Researcher: The target is a head-tail connector protein from Bacillaceae.

Target sequence: MKDDLLTLCKRQLRFEIDESDQDEDLNFLIESTKEELIKSGVEDDESKMYKRLVVLMVQKAYEGEETPKNLDKSIQALILKLKSW

Starting nanobody, numbered sequentially: EVQLVESGGGLVQPGGSLRLSCAASGRTNSRSLEGWYRQAPGKGRELVAGIFSKSDWDGYADSVKGRFTISRDNAKNTLYLQMNSLRPEDTAVYYCAFRPPKRTGDRARIKKYWGQGTLVTVSS

Modelled complex:
Amino acid sequence: MKDDLLTLCKRQLRFEIDESDQDEDLNFLIESTKEELIKSGVEDDESKMYKRLVVLMVQKAYEGEETPKNLDKSIQALILKLKSW
Amino acid sequence: EVQLVESGGGLVQPGGSLRLSCAASGRTNSRSLEGWYRQAPGKGRELVAGIFSKSDWDGYADSVKGRFTISRDNAKNTLYLQMNSLRPEDTAVYYCAFRPPKRTGDRARIKKYWGQGTLVTVSS
């Protein structure tokens, strides 16, 4: 799994592969999400699980109110699994 | 439909402070990105600060971290940007933006609403 976070986020949000209008906003969200995760005790270990967590948090931030309620449960579960003690 | 009006720009000395306001009218249930962008002469717009999903957290571009603070007054439906320790490179037209929610799976582009902008000039 070598796809970068921008590509993964664009797939999750179902952007066309060549659409780049949202790239700056998505990169901003990706970096802000990583910083928020560090504050929560989760560091980038390059794992698939970490990348999945970032993608879901970006989706939540990008879509806002329209995100499914079970997304929050998935995010919390991944945070607990990845949290450094 | 949402209308956005920025205010608070002006001329300020390096090291000074300004507070920008963005008053929103219309239906703004604030369910996605609200943010401040800036555009310096000859450059594209860049996102400098954003509030995500009703202020669960906020994010900043590296160039403004520690100097700018974004905030929102929900009762007044107003977005603020407190700018401290201003530098000449902060000179730009500042825009607030609101992006309505996008449903997962929608292919349609969701357009942001933009204000008209407020000019900030940092110069001696």
């Amino acid at each position: 799994m070598k796809d970068d976070l921008l590509t993964l986020c664009k797939r999750q949000l179902r952007f066309e592969i060549d659409e780049s209008d949202q790239d700056e906003d998505l990169n901003f969200l990706i970096e802000s999400t990583k910083e928020e995760l560090i504050k929560s005790g989760v560091e980038d270990d390059e794992s698939k699980m970490y990348k999945r967590l970032v993608v879901l948090m970006v989706q939540k931030a990008y879509e806002g109110e329209e995100t499914p309620k079970n997304l929050d449960k998935s995010i919390q579960a991944l945070i607990l699994k990845l949290k450094s003690w | 439909e949402v209308q956005l009006v920025e205010s608070g720009g002006g001329l300020v000395q390096p090291g000074g402070s300004l507070r920008l306001s963005c008053a929103a009218s219309g239906r703004t249930n604030s369910r996605s990105l609200e943010g401040w962008y800036r555009q310096a002469p000859g450059k594209g717009r860049e996102l400098v600060a954003g509030i995500f999903s009703k202020s669960d957290w906020d994010g900043y571009a590296d160039s403004v971290k520690g100097r700018f603070t974004i905030s929102r007054d929900n009762a007044k439906n107003t977005l603020y940007l407190q700018m401290n320790s201003l530098r000449p490179e902060d000179t730009a037209v500042y825009y607030c933006a609101f992006r309505p929610p996008k449903r997962t799976g929608d292919r349609a582009r969701i357009k942001k609403y933009w204000g008209q902008g407020t000019l900030v000039t940092v110069s001696s």

Modeller: All structures and effects on binding here are computed predictions, not measurements.

Researcher: What happens with L33Y in the binder's CDR1 and P101Q in CDR3?

Modeller: The pair is predicted to be harmful. Originally, binder Leu33 rests against target Asp25, and Pro101 grazes target Glu63 and Glu66. The mutant cannot be placed reliably on the target, so its contacts are unknown and neither mutation can be singled out. The starting design remains the running best.

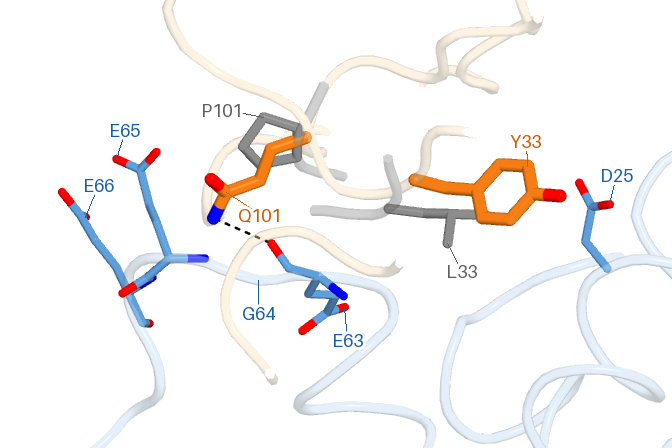
L33Y and P101Q near target Asp25, Glu63 and Glu66, with old side chains gray, new ones orange and target residues blue. Only one of the repeated predictions is pictured each time, with dashes for its possible hydrogen bonds; the description keeps to bonds found in a majority of the models.

Researcher: And S32H in CDR1 with W57N in CDR2?

Modeller: This candidate is predicted to bind worse. Binder Ser32 lightly touches target Ala61 and Tyr62, while Trp57 lies against target Glu36 and Ala61. Small, polar asparagine may give up useful packing, or histidine may crowd its site, but no dependable pose emerges to show which.

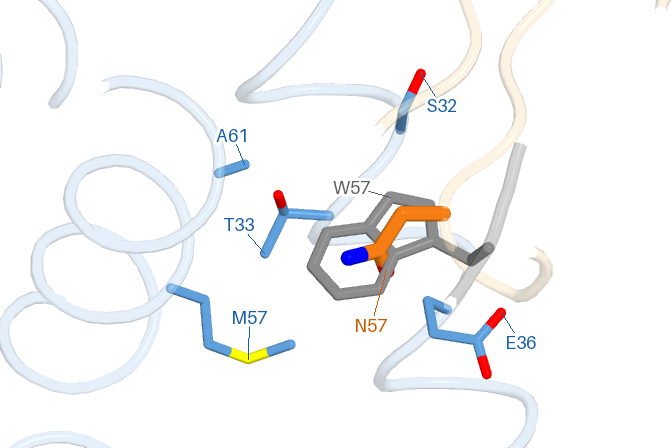
W57N beside target Ser32, Glu36, Met57 and Ala61.

Researcher: What about R31S, S32F and L33T in CDR1, plus K112R in CDR3?

Modeller: Together they are a predicted loss. Binder Arg31 has a salt bridge to target Glu65, which serine cannot form. Binder Leu33 and Lys112 both meet target Asp25, and phenylalanine adds considerable bulk at position 32. The mutant's placement is uncertain, so the cause stays open.

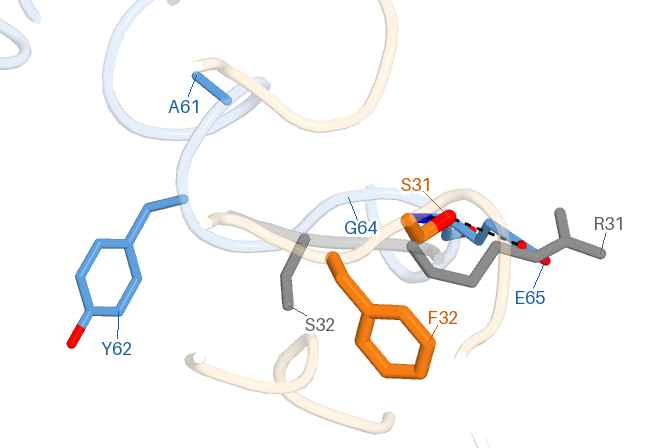
R31S and S32F near target Ala61, Tyr62 and Glu65.

Researcher: How do F52W in CDR2 and R109K in CDR3 fare?

Modeller: They are predicted to impair binding. Binder Phe52 sits on a hydrophobic patch of target Phe28, Leu29 and Ala61, and Arg109 pairs with target Asp21. Tryptophan could be too large, or lysine could pair less well despite keeping the charge. Without a trustworthy pose, both are guesses.

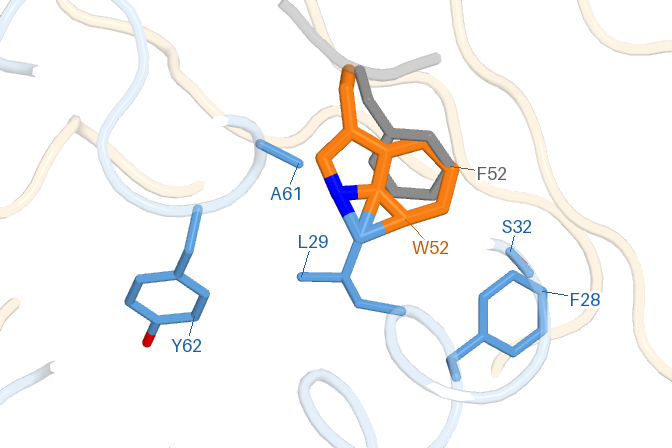
F52W beside target Phe28, Leu29 and Ala61.

Researcher: What do K102I and T104P do in CDR3?

Modeller: They are predicted to be tolerated. Binder Ile102 keeps the lysine's contact with target Tyr62 but leaves Phe15, which binder Ile110 picks up. Pro104 merely leans on target Glu63, where threonine had hydrogen bonds to Gln59 and Glu63. Binder Arg107 also loses its salt bridge to target Glu16. These polar links seem dispensable or compensated, but with no gain, the starting design stays.

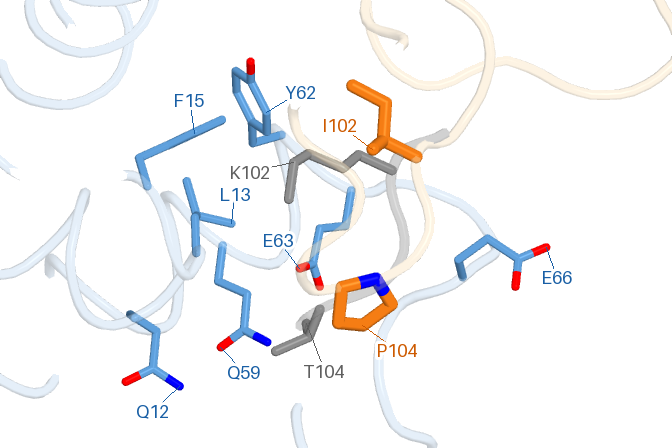
K102I and T104P near target Phe15, Gln59, Tyr62 and Glu63.

Researcher: And S30N in CDR1, D56I in CDR2, and P100A and P101L in CDR3?

Modeller: The set is predicted to improve binding. Binder Leu101 packs against target Glu63, which proline only brushed, and Asn30 comes just within reach of target Glu63, Glu65 and Glu66. Binder positions 56 and 100 lack lasting contacts before and after. Elsewhere, binder Ser32 gains a hydrogen bond to the backbone of target Tyr62, while binder Leu47 loses its backbone bond to target Glu24.

Removing two prolines may let CDR3 settle differently, and dropping an aspartate may suit this acidic surface, though no mutation is isolated. All four enter the running best.

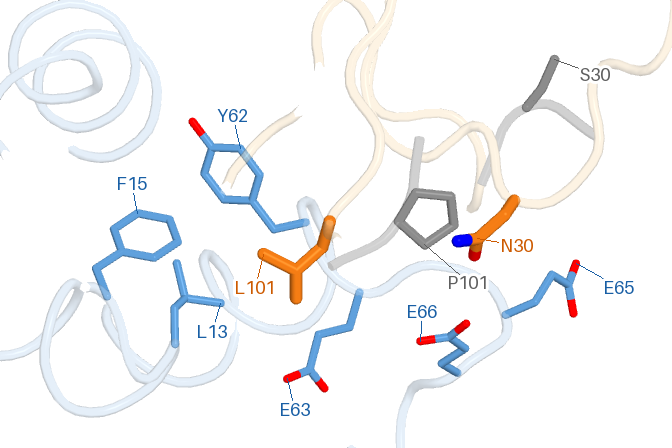
P101L and S30N near target Phe15, Tyr62, Glu63 and Glu66, with the old binder laid onto the new pose.

Researcher: What about G59S in CDR2 with L101M in CDR3?

Modeller: That combination is predicted to be damaging. Binder Gly59 skims target Phe28 and Ser32, possibly leaving little room for a side chain. Flexible methionine might also fit against target Glu63 less well than Leu101. No reliable complex is available to separate these explanations.

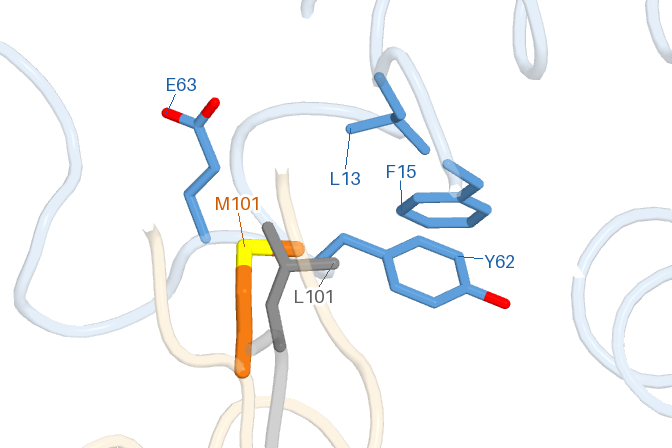
L101M near target Leu13, Phe15, Tyr62 and Glu63.

Researcher: And K54Q alone, in CDR2?

Modeller: It is predicted to be harmless. Binder Lys54 forms a salt bridge with target Glu65, and glutamine substitutes a hydrogen bond to the same residue. Positive charge appears unnecessary here. The running best keeps its lysine.

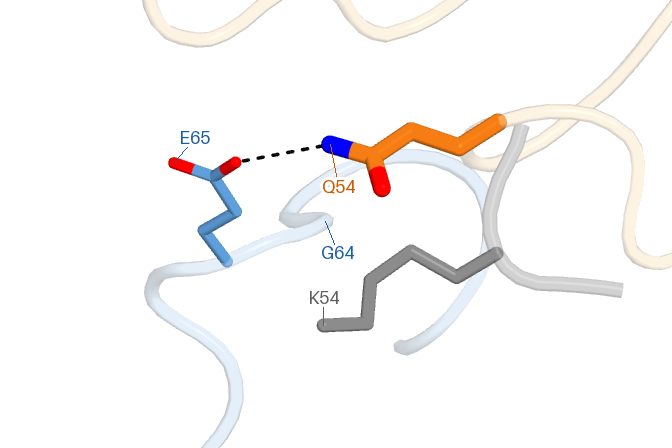
K54Q beside target Gly64 and Glu65.

Researcher: What does the neighbouring S53G do?

Modeller: It is predicted to be helpful, and joins the running best. Binder Ser53 has no persistent contact, whereas glycine just reaches target Ala61. So faint a contact explains little. Glycine may let the CDR2 backbone approach more closely or adopt angles that serine disfavors.

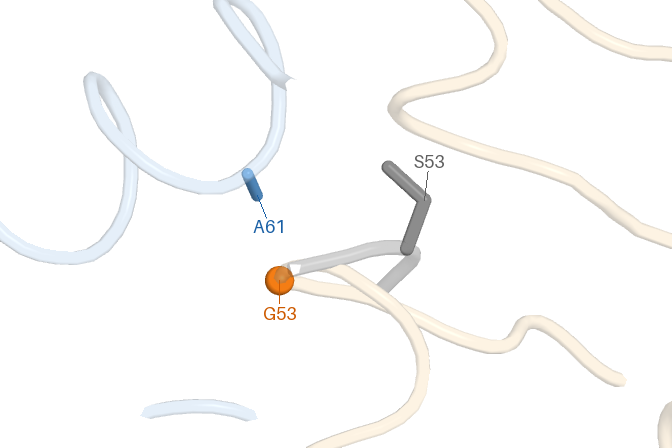
S53G near target Ala61, with the old binder laid onto the new pose.

Researcher: How about R109T in CDR3?

Modeller: It is predicted to be neutral. In the running best, binder Arg109 no longer holds any target residue steadily, and neither does threonine, which probably explains the indifference. Arginine stays.

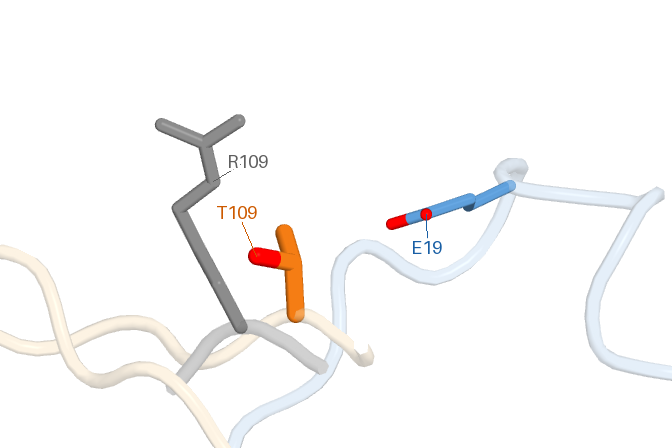
R109T near target Glu19.

Researcher: What about N30S and S32E in CDR1, G53I in CDR2 and A108G in CDR3?

Modeller: These bring a large predicted loss, and the pose becomes unreliable. In the running best, binder Asn30 lightly contacts the target from Tyr62 to Glu66, and Ser32 hydrogen bonds to the backbone of target Ala61 and Tyr62. Binder Gly53 lies beside target Ala61, and Ala108 makes a backbone hydrogen bond with target Arg14.

Glutamate adds bulk and negative charge near an acidic surface, isoleucine may block the close approach, and glycine could loosen CDR3. Any of these might contribute.

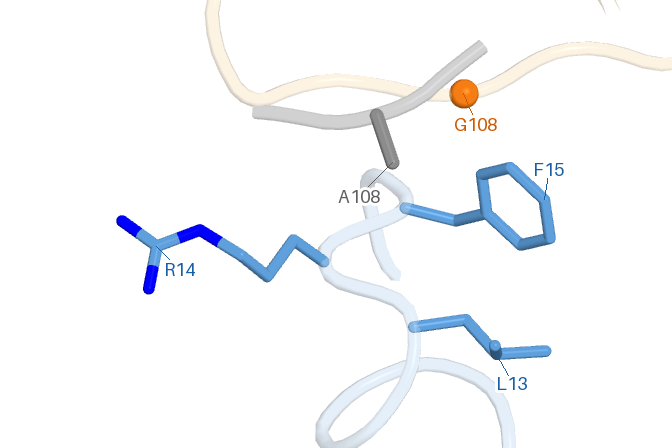
A108G beside target Leu13, Arg14 and Phe15.

Researcher: And K54G and W57L in CDR2, with R99V in CDR3?

Modeller: This candidate is predicted to bind better, and becomes the running best. Binder Gly54 gives up the contact with target Glu65. Leu57 retains the tryptophan's contacts with target Ser32 and Glu36 but not Met57 or Ala61. Val99 only grazes target Asp25 and Tyr62, losing arginine's salt bridge to Asp25.

Meanwhile, binder Gly53 gains a backbone-to-backbone hydrogen bond with target Ala61, as binder Ser32 loses its own bond there. Binder Ile56 reaches target Lys60, and Leu33 packs against target Asp25. Smaller side chains may let CDR2 seat more closely, though the credit belongs to the set.

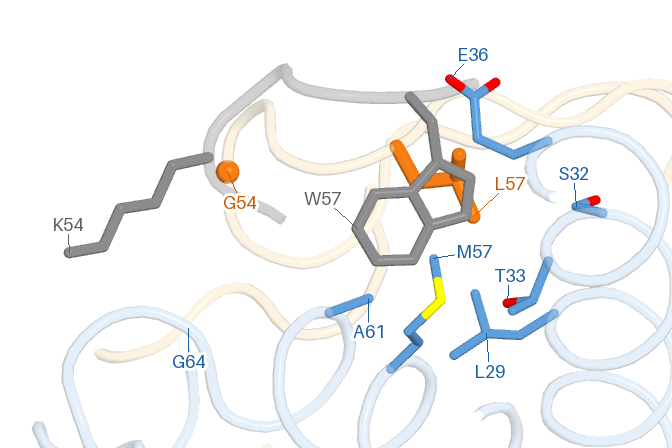
W57L and K54G near target Ser32, Glu36, Ala61 and Gly64.

Researcher: What happens with N30Y and L33Y in CDR1, plus I110Q in CDR3?

Modeller: They are predicted to impair binding severely. Binder Tyr30 loses asparagine's hydrogen bond to target Glu66, Tyr33 hardly reaches target Asp25, and Ile56 leaves target Ala61. Binder Ile110 had packed against target Phe15, Asp21, Gln22 and Tyr62. Glutamine still meets Phe15 and Gln22, and adds hydrogen bonds to Asp25, Tyr62 and the Asp21 backbone.

Extra hydrogen bonds evidently do not guarantee a predicted gain. Both candidates containing L33Y fare worse, which makes it suspect, but neither isolates it.

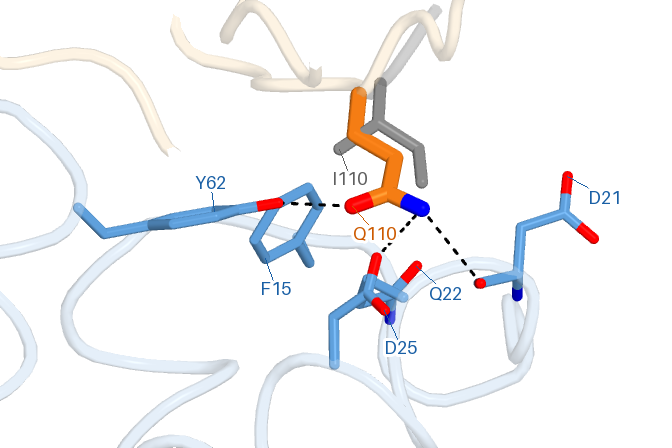
I110Q among target Phe15, Asp21, Gln22, Asp25 and Tyr62.

Researcher: And I110T by itself?

Modeller: It is predicted to be tolerated, leaving the running best unchanged. Binder Thr110 keeps isoleucine's packing against target Phe15 and Tyr62 and drops Asp21 and Gln22. The aromatic contacts seem to be the more important ones, and a smaller branched side chain can supply them.

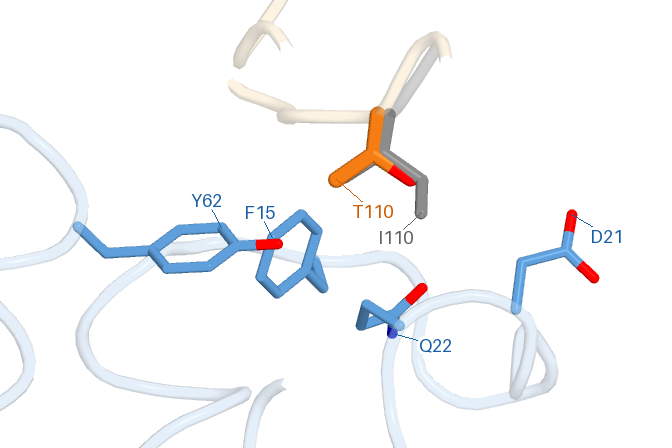
I110T near target Phe15, Asp21, Gln22 and Tyr62.

Researcher: What if I110T comes with S55G in CDR2?

Modeller: That pair is predicted to be advantageous, and both enter the running best. Binder Thr110 again rests on target Phe15 and Tyr62. Since I110T alone makes no clear difference, the gain points to S55G, at least in this combination. Neither serine nor glycine has a stable target contact there, so contacts do not explain it. Glycine may ease the CDR2 turn.

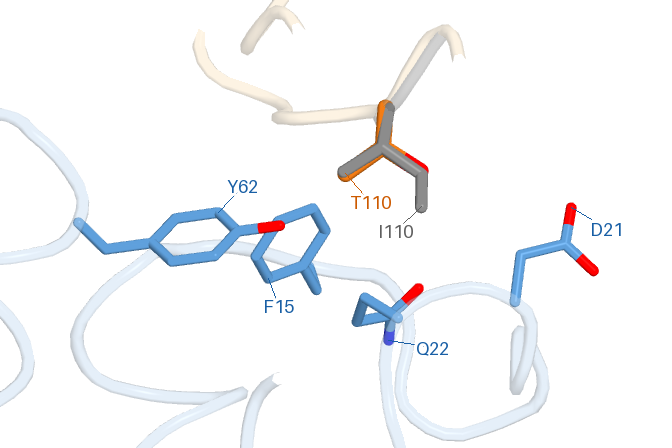
I110T, shown with target Phe15, Asp21, Gln22 and Tyr62.

Researcher: How does R109T fare on this background?

Modeller: It is predicted to be harmless again. Binder Arg109 now forms a salt bridge with target Glu19. Threonine loses that and only brushes target Phe15, while binder Phe52 gains contact with target Tyr62. The bridge seems to add little overall, and the mutation is not carried forward.

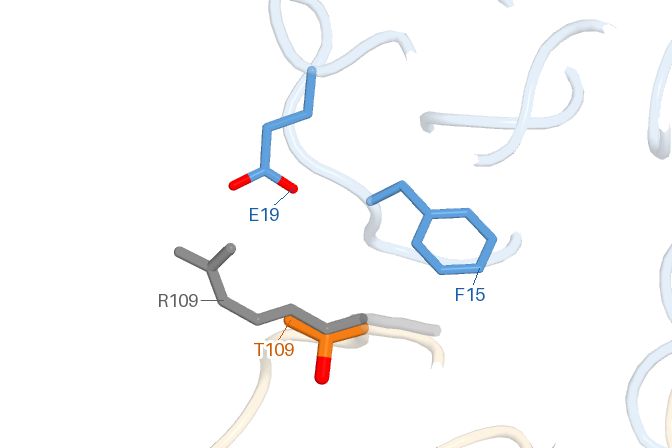
R109T near target Phe15 and Glu19.

Researcher: Which design is best overall?

Modeller: The one carrying S30N, S53G, K54G, S55G, D56I, W57L, R99V, P100A, P101L and I110T. It is predicted to bind far better than the start, with a confidently modelled interface.

Its sequence: EVQLVESGGGLVQPGGSLRLSCAASGRTNNRSLEGWYRQAPGKGRELVAGIFGGGILDGYADSVKGRFTISRDNAKNTLYLQMNSLRPEDTAVYYCAFVALKRTGDRARTKKYWGQGTLVTVSS

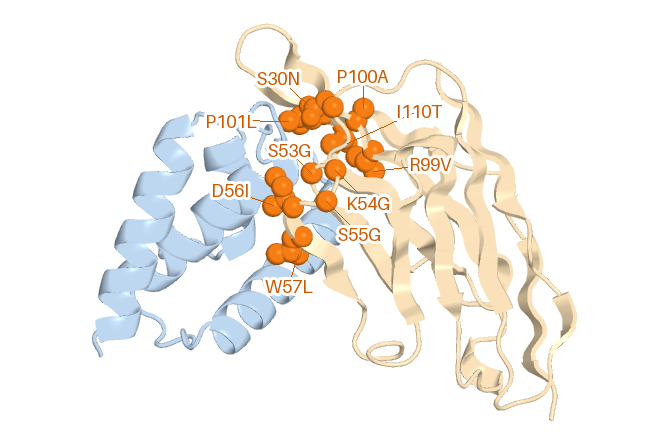
The whole final complex, with the target pale blue, the binder pale orange and side chains that differ from the start as orange spheres.

Researcher: What does this target want from a binder?

Modeller: The predictions favor nonpolar packing on two patches. Binder Phe52 and framework Leu47 cover target Phe28, with Phe52 also reaching Leu29 and Ala61. Binder Leu101 and Thr110 cover target Phe15 and Tyr62, and isoleucine also serves at 110.

They favor a compact CDR2, with glycines at binder positions 53 to 55 followed by aliphatic Ile56 and Leu57. Small binder residues bond to the target's backbone: Gly53 to Ala61, Ser32 to Tyr62 and Ala108 to Arg14.

Hydrogen-bond donors and positive charges meet the target's acidic side chains. Binder Tyr37 and Lys112 engage Asp25, Asn30 engages Glu66, and Lys65, Arg103 and Arg107 pair with Glu35, Glu63 and Glu16, respectively. Not every salt bridge is needed, as those from binder positions 54, 99 and 109 appear expendable.

The predictions caution against bulk at binder positions 30, 32, 33, 52 and 53, and against replacing Leu57 or Leu101 with polar residues. That advice is tentative, because each such substitution appears only alongside other mutations.